Client: The target is a DUF4288 domain-containing protein from a Verrucomicrobiaceae bacterium: MKKQPEEWYSVKCLLHHPTRAKDGDMYLYEERVTVWKATSHREAEEKARVEASTYAVEADAVLVNPTDSFCLFDGELGEGTEVYSLMRGSNLTPDFYENTFCVTSRDRMMNNGLS

The starting antibody Fv, with heavy (HC) and light (LC) chains each numbered sequentially, is: VH: DVQLQESGPSLVKPSQTLSLTCSVTGDSIDNNLNSWIRKFPGNRLEYMGFVYYKDRSLYNPSLKSRISITRDTSKNQYYLDLNSVTTEDTATYYCANYLLGYWGQGTLVTVSA VL: DIVLTQSPATLSVTPGNSVSLSCRASQSISDLLHWYQQKSHESPRLLIKYASELESGIPSRFSGSGSGTDFTLSINSVETEDFGMYFCQQSYNVLYTFGGGTKLEIK

Computed backbone of the complex, before any changes:
Amino acid sequence: MKKQPEEWYSVKCLLHHPTRAKDGDMYLYEERVTVWKATSHREAEEKARVEASTYAVEADAVLVNPTDSFCLFDGELGEGTEVYSLMRGSNLTPDFYENTFCVTSRDRMMNNGLS
Amino acid sequence: DVQLQESGPSLVKPSQTLSLTCSVTGDSIDNNLNSWIRKFPGNRLEYMGFVYYKDRSLYNPSLKSRISITRDTSKNQYYLDLNSVTTEDTATYYCANYLLGYWGQGTLVTVSA
Amino acid sequence: DIVLTQSPATLSVTPGNSVSLSCRASQSISDLLHWYQQKSHESPRLLIKYASELESGIPSRFSGSGSGTDFTLSINSVETEDFGMYFCQQSYNVLYTFGGGTKLEIK
Repeated sequence: MKKQPEEWYSVKCLLHHPTRAKDGDMYLYEERVTVWKATSHREAEEKARVEASTYAVEADAVLVNPTDSFCLFDGELGEGTEVYSLMRGSNLTPDFYENTFCVTSRDRMMNNGLS
Repeated sequence: DVQLQESGPSLVKPSQTLSLTCSVTGDSIDNNLNSWIRKFPGNRLEYMGFVYYKDRSLYNPSLKSRISITRDTSKNQYYLDLNSVTTEDTATYYCANYLLGYWGQGTLVTVSA
Repeated sequence: DIVLTQSPATLSVTPGNSVSLSCRASQSISDLLHWYQQKSHESPRLLIKYASELESGIPSRFSGSGSGTDFTLSINSVETEDFGMYFCQQSYNVLYTFGGGTKLEIK
């Protein structure tokens, strides 16, 4: 059987950390983006789900399905490669949108730990 | 063309370790879900587990600490070790890749005194 | 642990008639449900992935439907080569589980 051509995909997975919430929050969430060579969005999402599930066991976290994926149009990974793009319609103003969906002062990347 | 082929003993005595090899051609095991599945007499299929990217693995809890799935990317092979077998481990063993779309032909392993 | 319950256990059909096979999941699994055929002395063969996507090389008389907990594999105008075992499998949890199977046999 012939193998289909592969392309690069990025996949965003969401995890829930039940024991690490702080600052009065009920839940701690982690959004992780990984990149995969695959023949379809579905294959990339499955590869990512497997990686995220093994990571979740190591981190005492729970993987939240479903996942989101993005096909990288350039075909290569390098400087300036767009690895994720989401266009979201919303009734929120930009400030409220940022506070709802984007990084705030309460959030930190992994190098800073949880804030 | 992707091909998977199981190899190993067809007869194993109780309490011994069952060891099987899956040899893969036509694709790399490095970024694939390298799975083992078995079919019992009576047509029940059981997913045993996998080894994946960076040697990460997960196993069916029913097999507990008896199972190990490992790989050697330089040989494009991955392996099943099942310890302390009993007659209940008699089954046809399959290796399979991602989405279980490509399967080996299967190997019958009988556990008998 | 996600349990997949297939029904009926055995389905007898005259070639040329159509049949439907059921798979029910113990929890919602979205559309992450796949169907396999296994004939005697052969390895399982993937037919349908993601509930409804026909695998390349599979005849168009096979189709799948469903989402959540209830899934159906349909075979329009069964042919003699279609007799054998049919299994569903979930990939919602990466430790996959299979249904108990449905045997499709000639009436």

Consultant: Every structure and effect on binding here is computed rather than measured.

Client: The first trial makes LC E53Y and LC V94Q. E53 forms a salt bridge with the target's R42, and V94 rests against its R49, V50 and S53. How does predicted affinity change?

Consultant: It falls sharply from the parent, our best design so far. No reliable binding pose emerges, so the cause is uncertain. Tyrosine's bulk or a polar glutamine beside target V50 may be responsible.

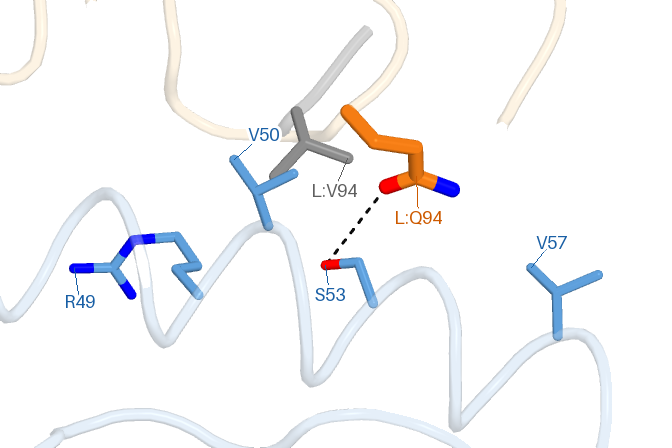
LC V94Q near target R49, V50, S53 and V57, with the old side chain gray, the new one orange and target residues blue. Each close-up shows one of several predicted models, with close polar atoms joined by dashes; the text follows the consensus of the predictions, so the two can differ.

Client: LC D31F replaces a salt bridge partner of target R42, and LC L32K a leucine grazing R42, E46 and R49. Is predicted affinity enhanced?

Consultant: No, greatly diminished, and the model cannot place the binder with confidence. Removing an acid and adding a base near two target arginines is plausibly repulsive.

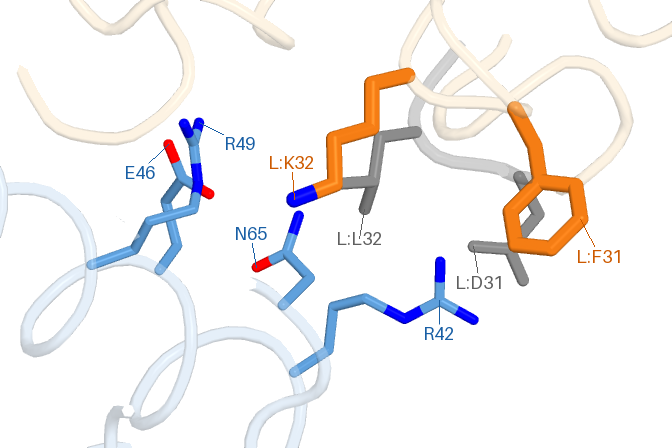
LC L32K and D31F near target R42, E46 and R49.

Client: Next come HC Y52F and HC L100K. Y52 contacts target W36, K47, V50 and E51 and hydrogen-bonds to K47's backbone; L100 has no steady partner. Which way does affinity shift?

Consultant: Upward, by prediction, so this becomes the parent. F52 keeps the W36, K47 and V50 contacts, while K100 brushes target E43. The ring may matter more than its hydroxyl, and lysine suits an acidic neighbor, but neither replacement earns the credit alone.

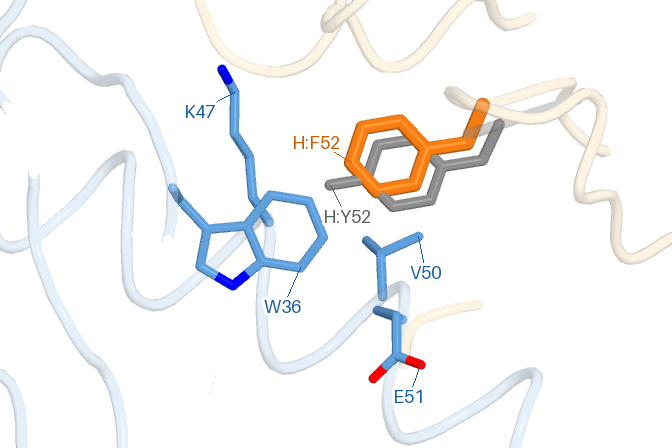
HC Y52F among target W36, K47, V50 and E51.

Client: HC L99I changes a residue lying against target E46 and K47, and LC S30K one without steady contact. True or false: the variant binds less well than the parent.

Consultant: False; it is predicted to bind about as well, and the parent stays. I99 adds target E43 and K30 grazes N65, but contacts lost elsewhere may offset that.

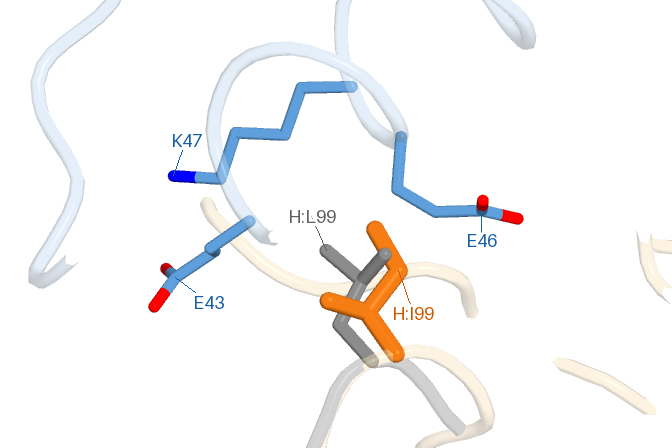
HC L99I beside target E43, E46 and K47.

Client: Consider LC E53N, at the salt bridge to target R42, with LC S56G, where serine skims target M1. Does binding drop?

Consultant: No, predicted binding holds steady, and we keep the parent. Both contacts vanish, so this bridge looks dispensable, perhaps because LC D31 also pairs with R42.

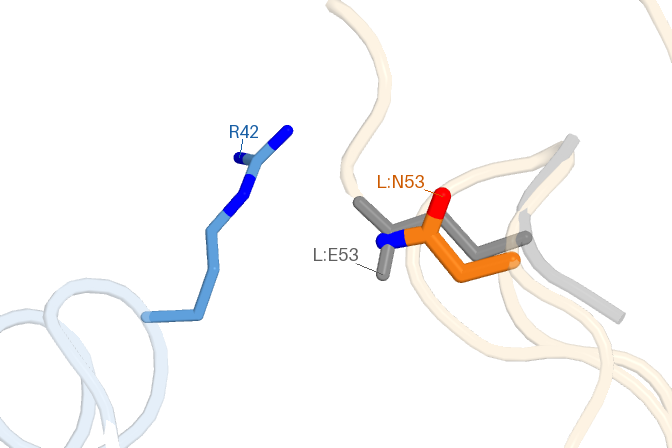
LC E53N near target R42.

Client: HC S57 just reaches target T54, while LC Y92 touches and hydrogen-bonds to target N65. Are HC S57N and LC Y92I favorable or unfavorable?

Consultant: Neither; they look neutral in the prediction, leaving the parent in place. N57 stays marginal, and I92 holds N65 through packing and a backbone hydrogen bond, which needs no ring.

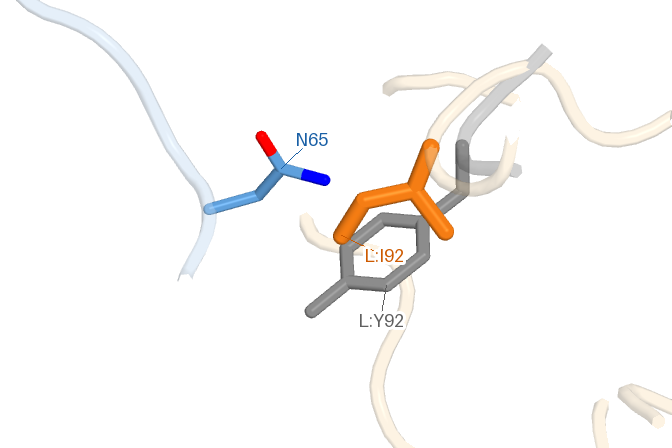
LC Y92I beside target N65.

Client: Now HC S57T, at the fringe of target T54, joins HC L99I, against target E46 and K47. What happens to predicted affinity?

Consultant: It holds steady, so neither is kept. T57 still only grazes T54, and I99 again reaches E43. Extra contact need not mean tighter binding.

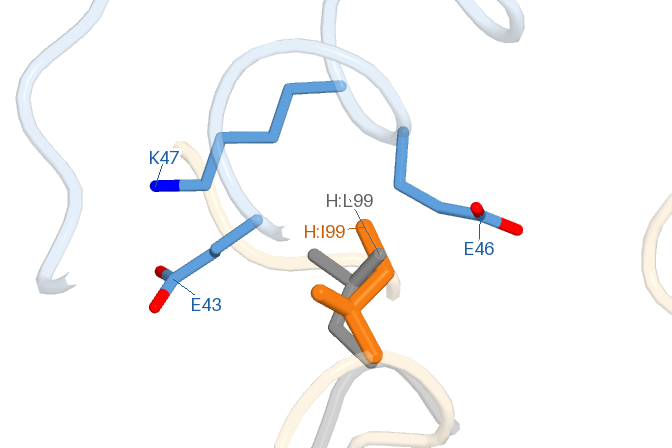
HC L99I with target E43, E46 and K47.

Client: This trial combines HC D30K, Y53V and L99I with LC Y92L. D30 has no steady partner; on the target, Y53 touches W36, L99 touches E46 and K47, and Y92 bonds to N65. Is affinity enhanced?

Consultant: Yes, predicted affinity is enhanced, and all four carry forward. K30 stays free, V53 keeps W36, I99 adds E43, and L92 only brushes R49 and N65. The contacts do not explain the gain, though I99's neutral showings point toward the others or the combination.

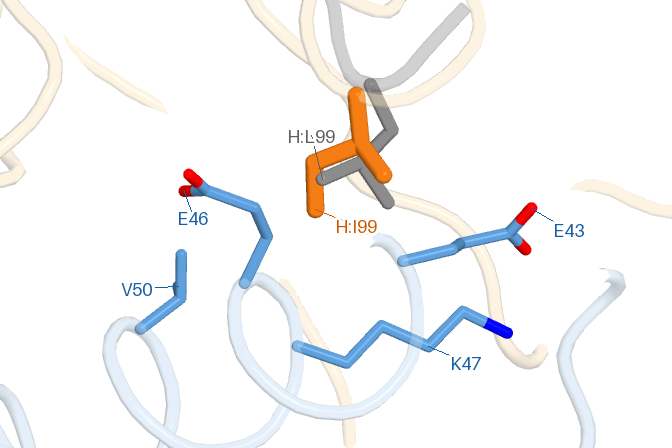
HC L99I near target E43, E46, K47 and V50.

Client: Take HC Y102T with LC Y50S, E53S and S91D. On the target, Y102 engages M1 and K2, Y50 lies against R42 and E46, E53 pairs with R42, and S91 hydrogen-bonds to E46. Which direction does affinity take?

Consultant: Downward; it likely drops, so the parent stands. T102 and S53 lose contact, and S50 hydrogen-bonds to R42. D91 pairs with R49 but sits close to E46. That repulsion and the lost rings may outweigh the new bonds.

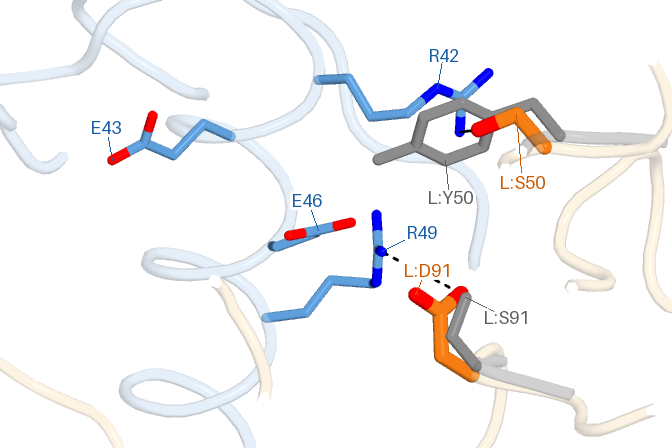
LC S91D and Y50S near target R42, E46 and R49.

Client: LC L32I alters a light contact with target E46 and R49, and LC Y50L the ring against R42 and E46. True or false: binding weakens.

Consultant: True, in the model, so both are dropped. I32 remains peripheral, L50 contacts only R42, and the salt bridge from LC E53 disappears. A flat ring may support that arginine better than leucine does.

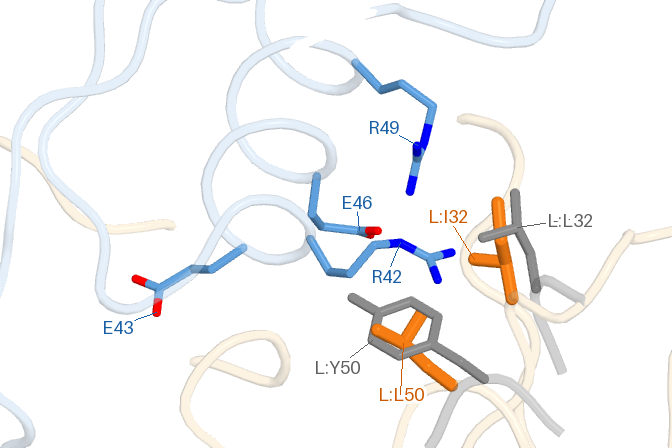
LC Y50L and L32I near target R42, E46 and R49.

Client: Next are HC Y98L, where tyrosine currently has no steady contact, and LC V94A, against target R49, V50 and S53. Does binding drop?

Consultant: No, predicted binding climbs, giving a new parent. L98 makes no steady contact and A94 touches only V50. Smaller side chains might let the surfaces settle together, but the contacts show no clear cause.

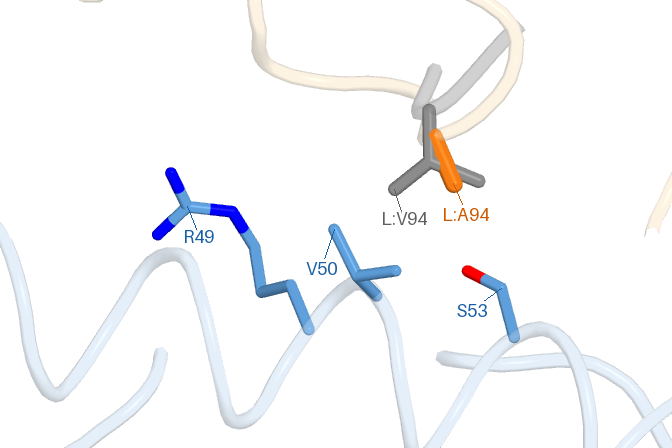
LC V94A beside target R49, V50 and S53.

Client: HC R56 bridges to target E51 and E58, touches T54 and sits near R32; HC L58 covers target S53, T54 and V57. Are HC R56K and L58G favorable?

Consultant: They look neutral by prediction, and the parent remains. K56 keeps T54 and E58, while G58 loses contact. Relief from R32's like charge and new packing elsewhere may compensate.

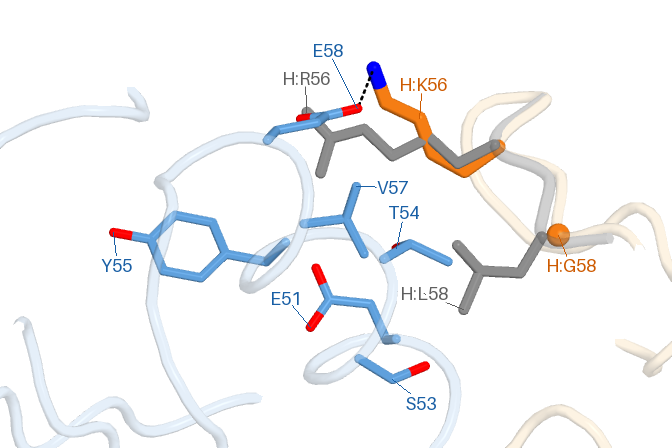
HC R56K and L58G near target E51, T54, V57 and E58.

Client: HC D27H replaces the salt bridge partner of target K3, and LC S91A the hydroxyl bonded to target E46. How does predicted affinity respond?

Consultant: It holds steady, so the parent stays. H27 loses contact, and A91 makes a backbone hydrogen bond with target R49. Neither original bond appears essential.

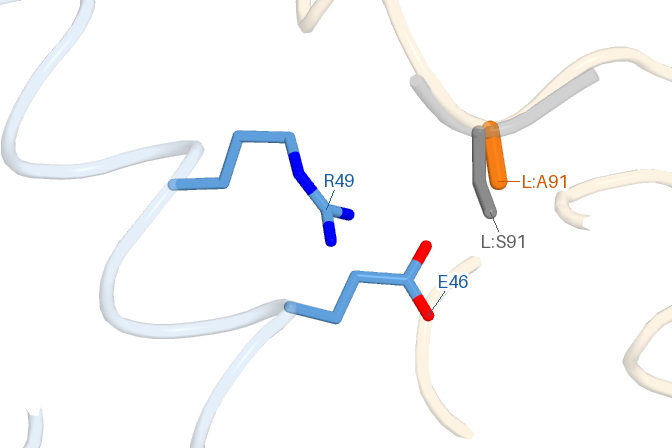
LC S91A near target E46 and R49.

Client: HC F52 sits among target W36, K47, V50 and E51, and HC L58 against S53, T54 and V57. Do HC F52Y and L58W enhance affinity?

Consultant: No, predicted affinity is diminished, and neither is kept. Y52 regains the bond to K47's backbone, but HC N31 loses its bond to K47, and W58 merely grazes T54. The hydroxyl may compete with N31, or tryptophan may be too bulky.

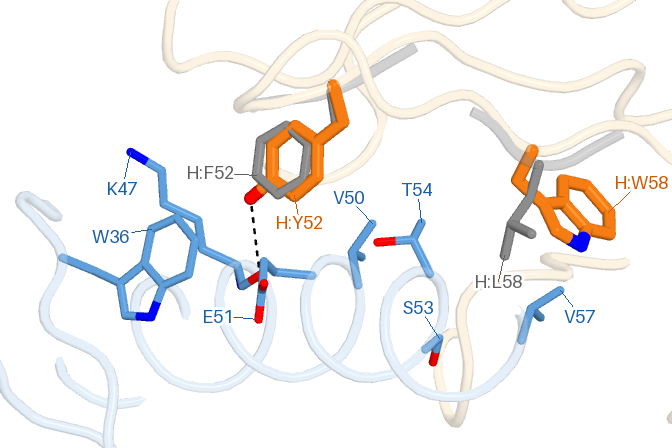
HC F52Y and L58W near target W36, K47, V50 and T54.

Client: HC Y102 engages target M1 and K2, while LC Y50 touches R42 and hydrogen-bonds to E46. Where do HC Y102G and LC Y50H move affinity?

Consultant: In neither direction; it is likely unchanged, as is the parent. G102 skims M1 and H50 still lies against R42. Histidine may preserve the useful flat ring, and the grip on the target's N-terminus seems expendable.

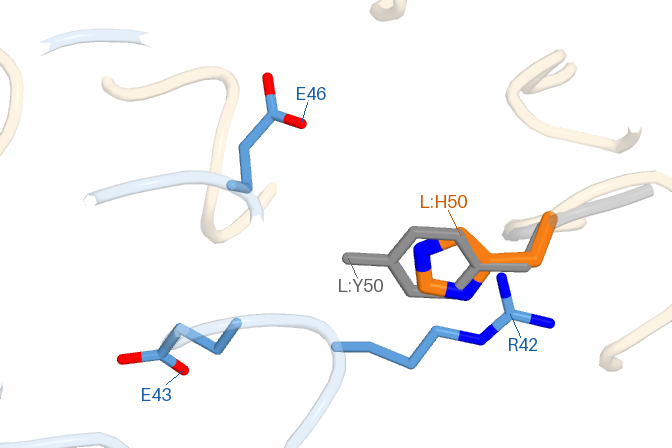
LC Y50H near target R42, E43 and E46.

Client: Now HC N32E, V53I and K100L join LC L92Y. N32 has no steady partner; on the target, V53 touches W36 and E51, K100 pairs with E43, and L92 touches N65. True or false: binding weakens.

Consultant: False; modelled binding is comparable, and we retain the parent. I53, L100 and Y92 keep those neighbors, though the E43 salt bridge goes. E32 pairs with target K3 and K47 but approaches E6 and E43, so attraction and repulsion may cancel.

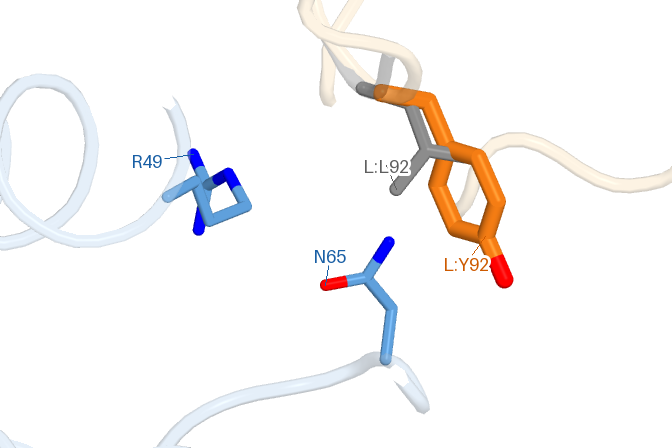
LC L92Y near target R49 and N65.

Client: HC N32S and LC S30K both change residues without steady target contacts. Does binding drop?

Consultant: No, predicted binding holds, and neither is adopted. S32 stays free and K30 just reaches target N65, probably too peripheral to matter.

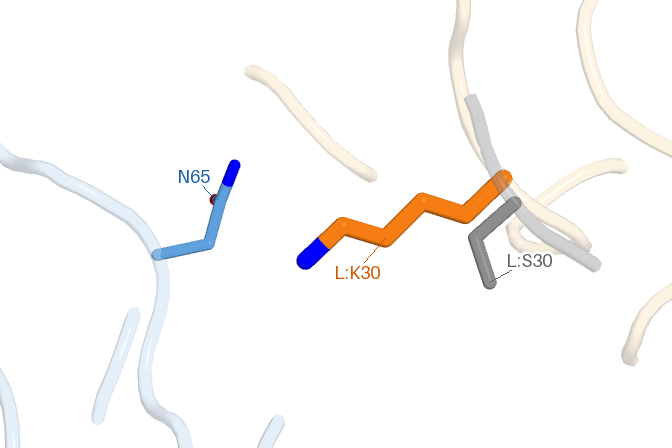
LC S30K near target N65.

Client: HC I99 rests on target E43, E46 and K47, and LC Y50 engages R42 and E46. Are HC I99K and LC Y50Q favorable or unfavorable?

Consultant: Strongly unfavorable by prediction, so the parent stands. K99 bridges to E46 but loses E43 and K47, while Q50 touches and hydrogen-bonds to R42. The salt bridges from HC K100 and LC E53 disappear. New polar bonds apparently cannot replace the nonpolar packing.

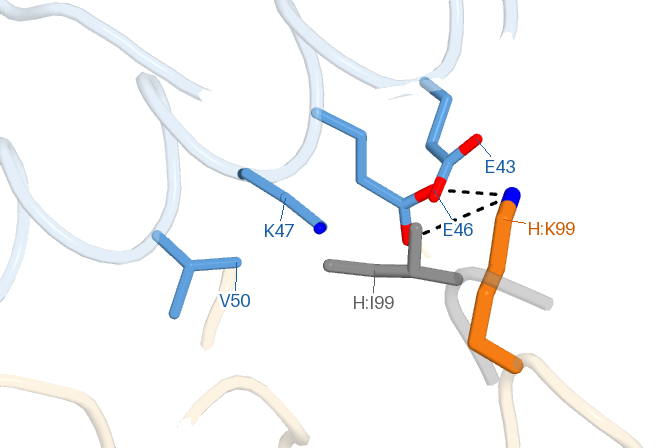
HC I99K near target E43, E46, K47 and V50.

Client: Which design is best overall?

Consultant: The current parent, carrying HC D30K, Y52F, Y53V, Y98L, L99I and L100K with LC Y92L and V94A. Its predicted binding is far better than the start's, with moderate confidence in the interface: VH: DVQLQESGPSLVKPSQTLSLTCSVTGDSIKNNLNSWIRKFPGNRLEYMGFVFVKDRSLYNPSLKSRISITRDTSKNQYYLDLNSVTTEDTATYYCANLIKGYWGQGTLVTVSA VL: DIVLTQSPATLSVTPGNSVSLSCRASQSISDLLHWYQQKSHESPRLLIKYASELESGIPSRFSGSGSGTDFTLSINSVETEDFGMYFCQQSLNALYTFGGGTKLEIK

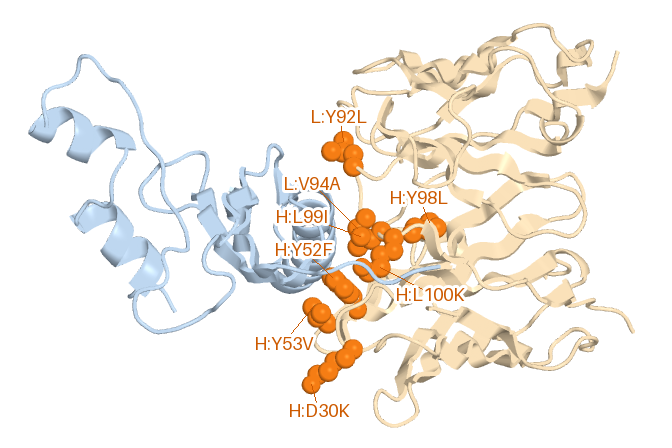
The final complex, target pale blue and binder pale orange, with changed side chains as orange spheres.

Client: What does this target want from a binder?

Consultant: The predictions favor nonpolar cover along its helix from R42 to E58, edged with complementary charges. That means phenylalanine at HC 52 over W36, K47 and V50, leucine or isoleucine at HC 99 over E46 and K47, a ring at LC 50 against R42, and a small nonpolar residue at LC 94 beside V50. An acid at LC 31 suits R42, and a base at HC 56 suits E58. HC 27, 57 and 102 and LC 30 and 92 look tolerant.

They disfavor lysine at LC 32 or HC 99, an acid at LC 91, glutamine at LC 94, tryptophan at HC 58 and loss of the LC 50 ring. Each appears only alongside other replacements, so these cautions remain inferences.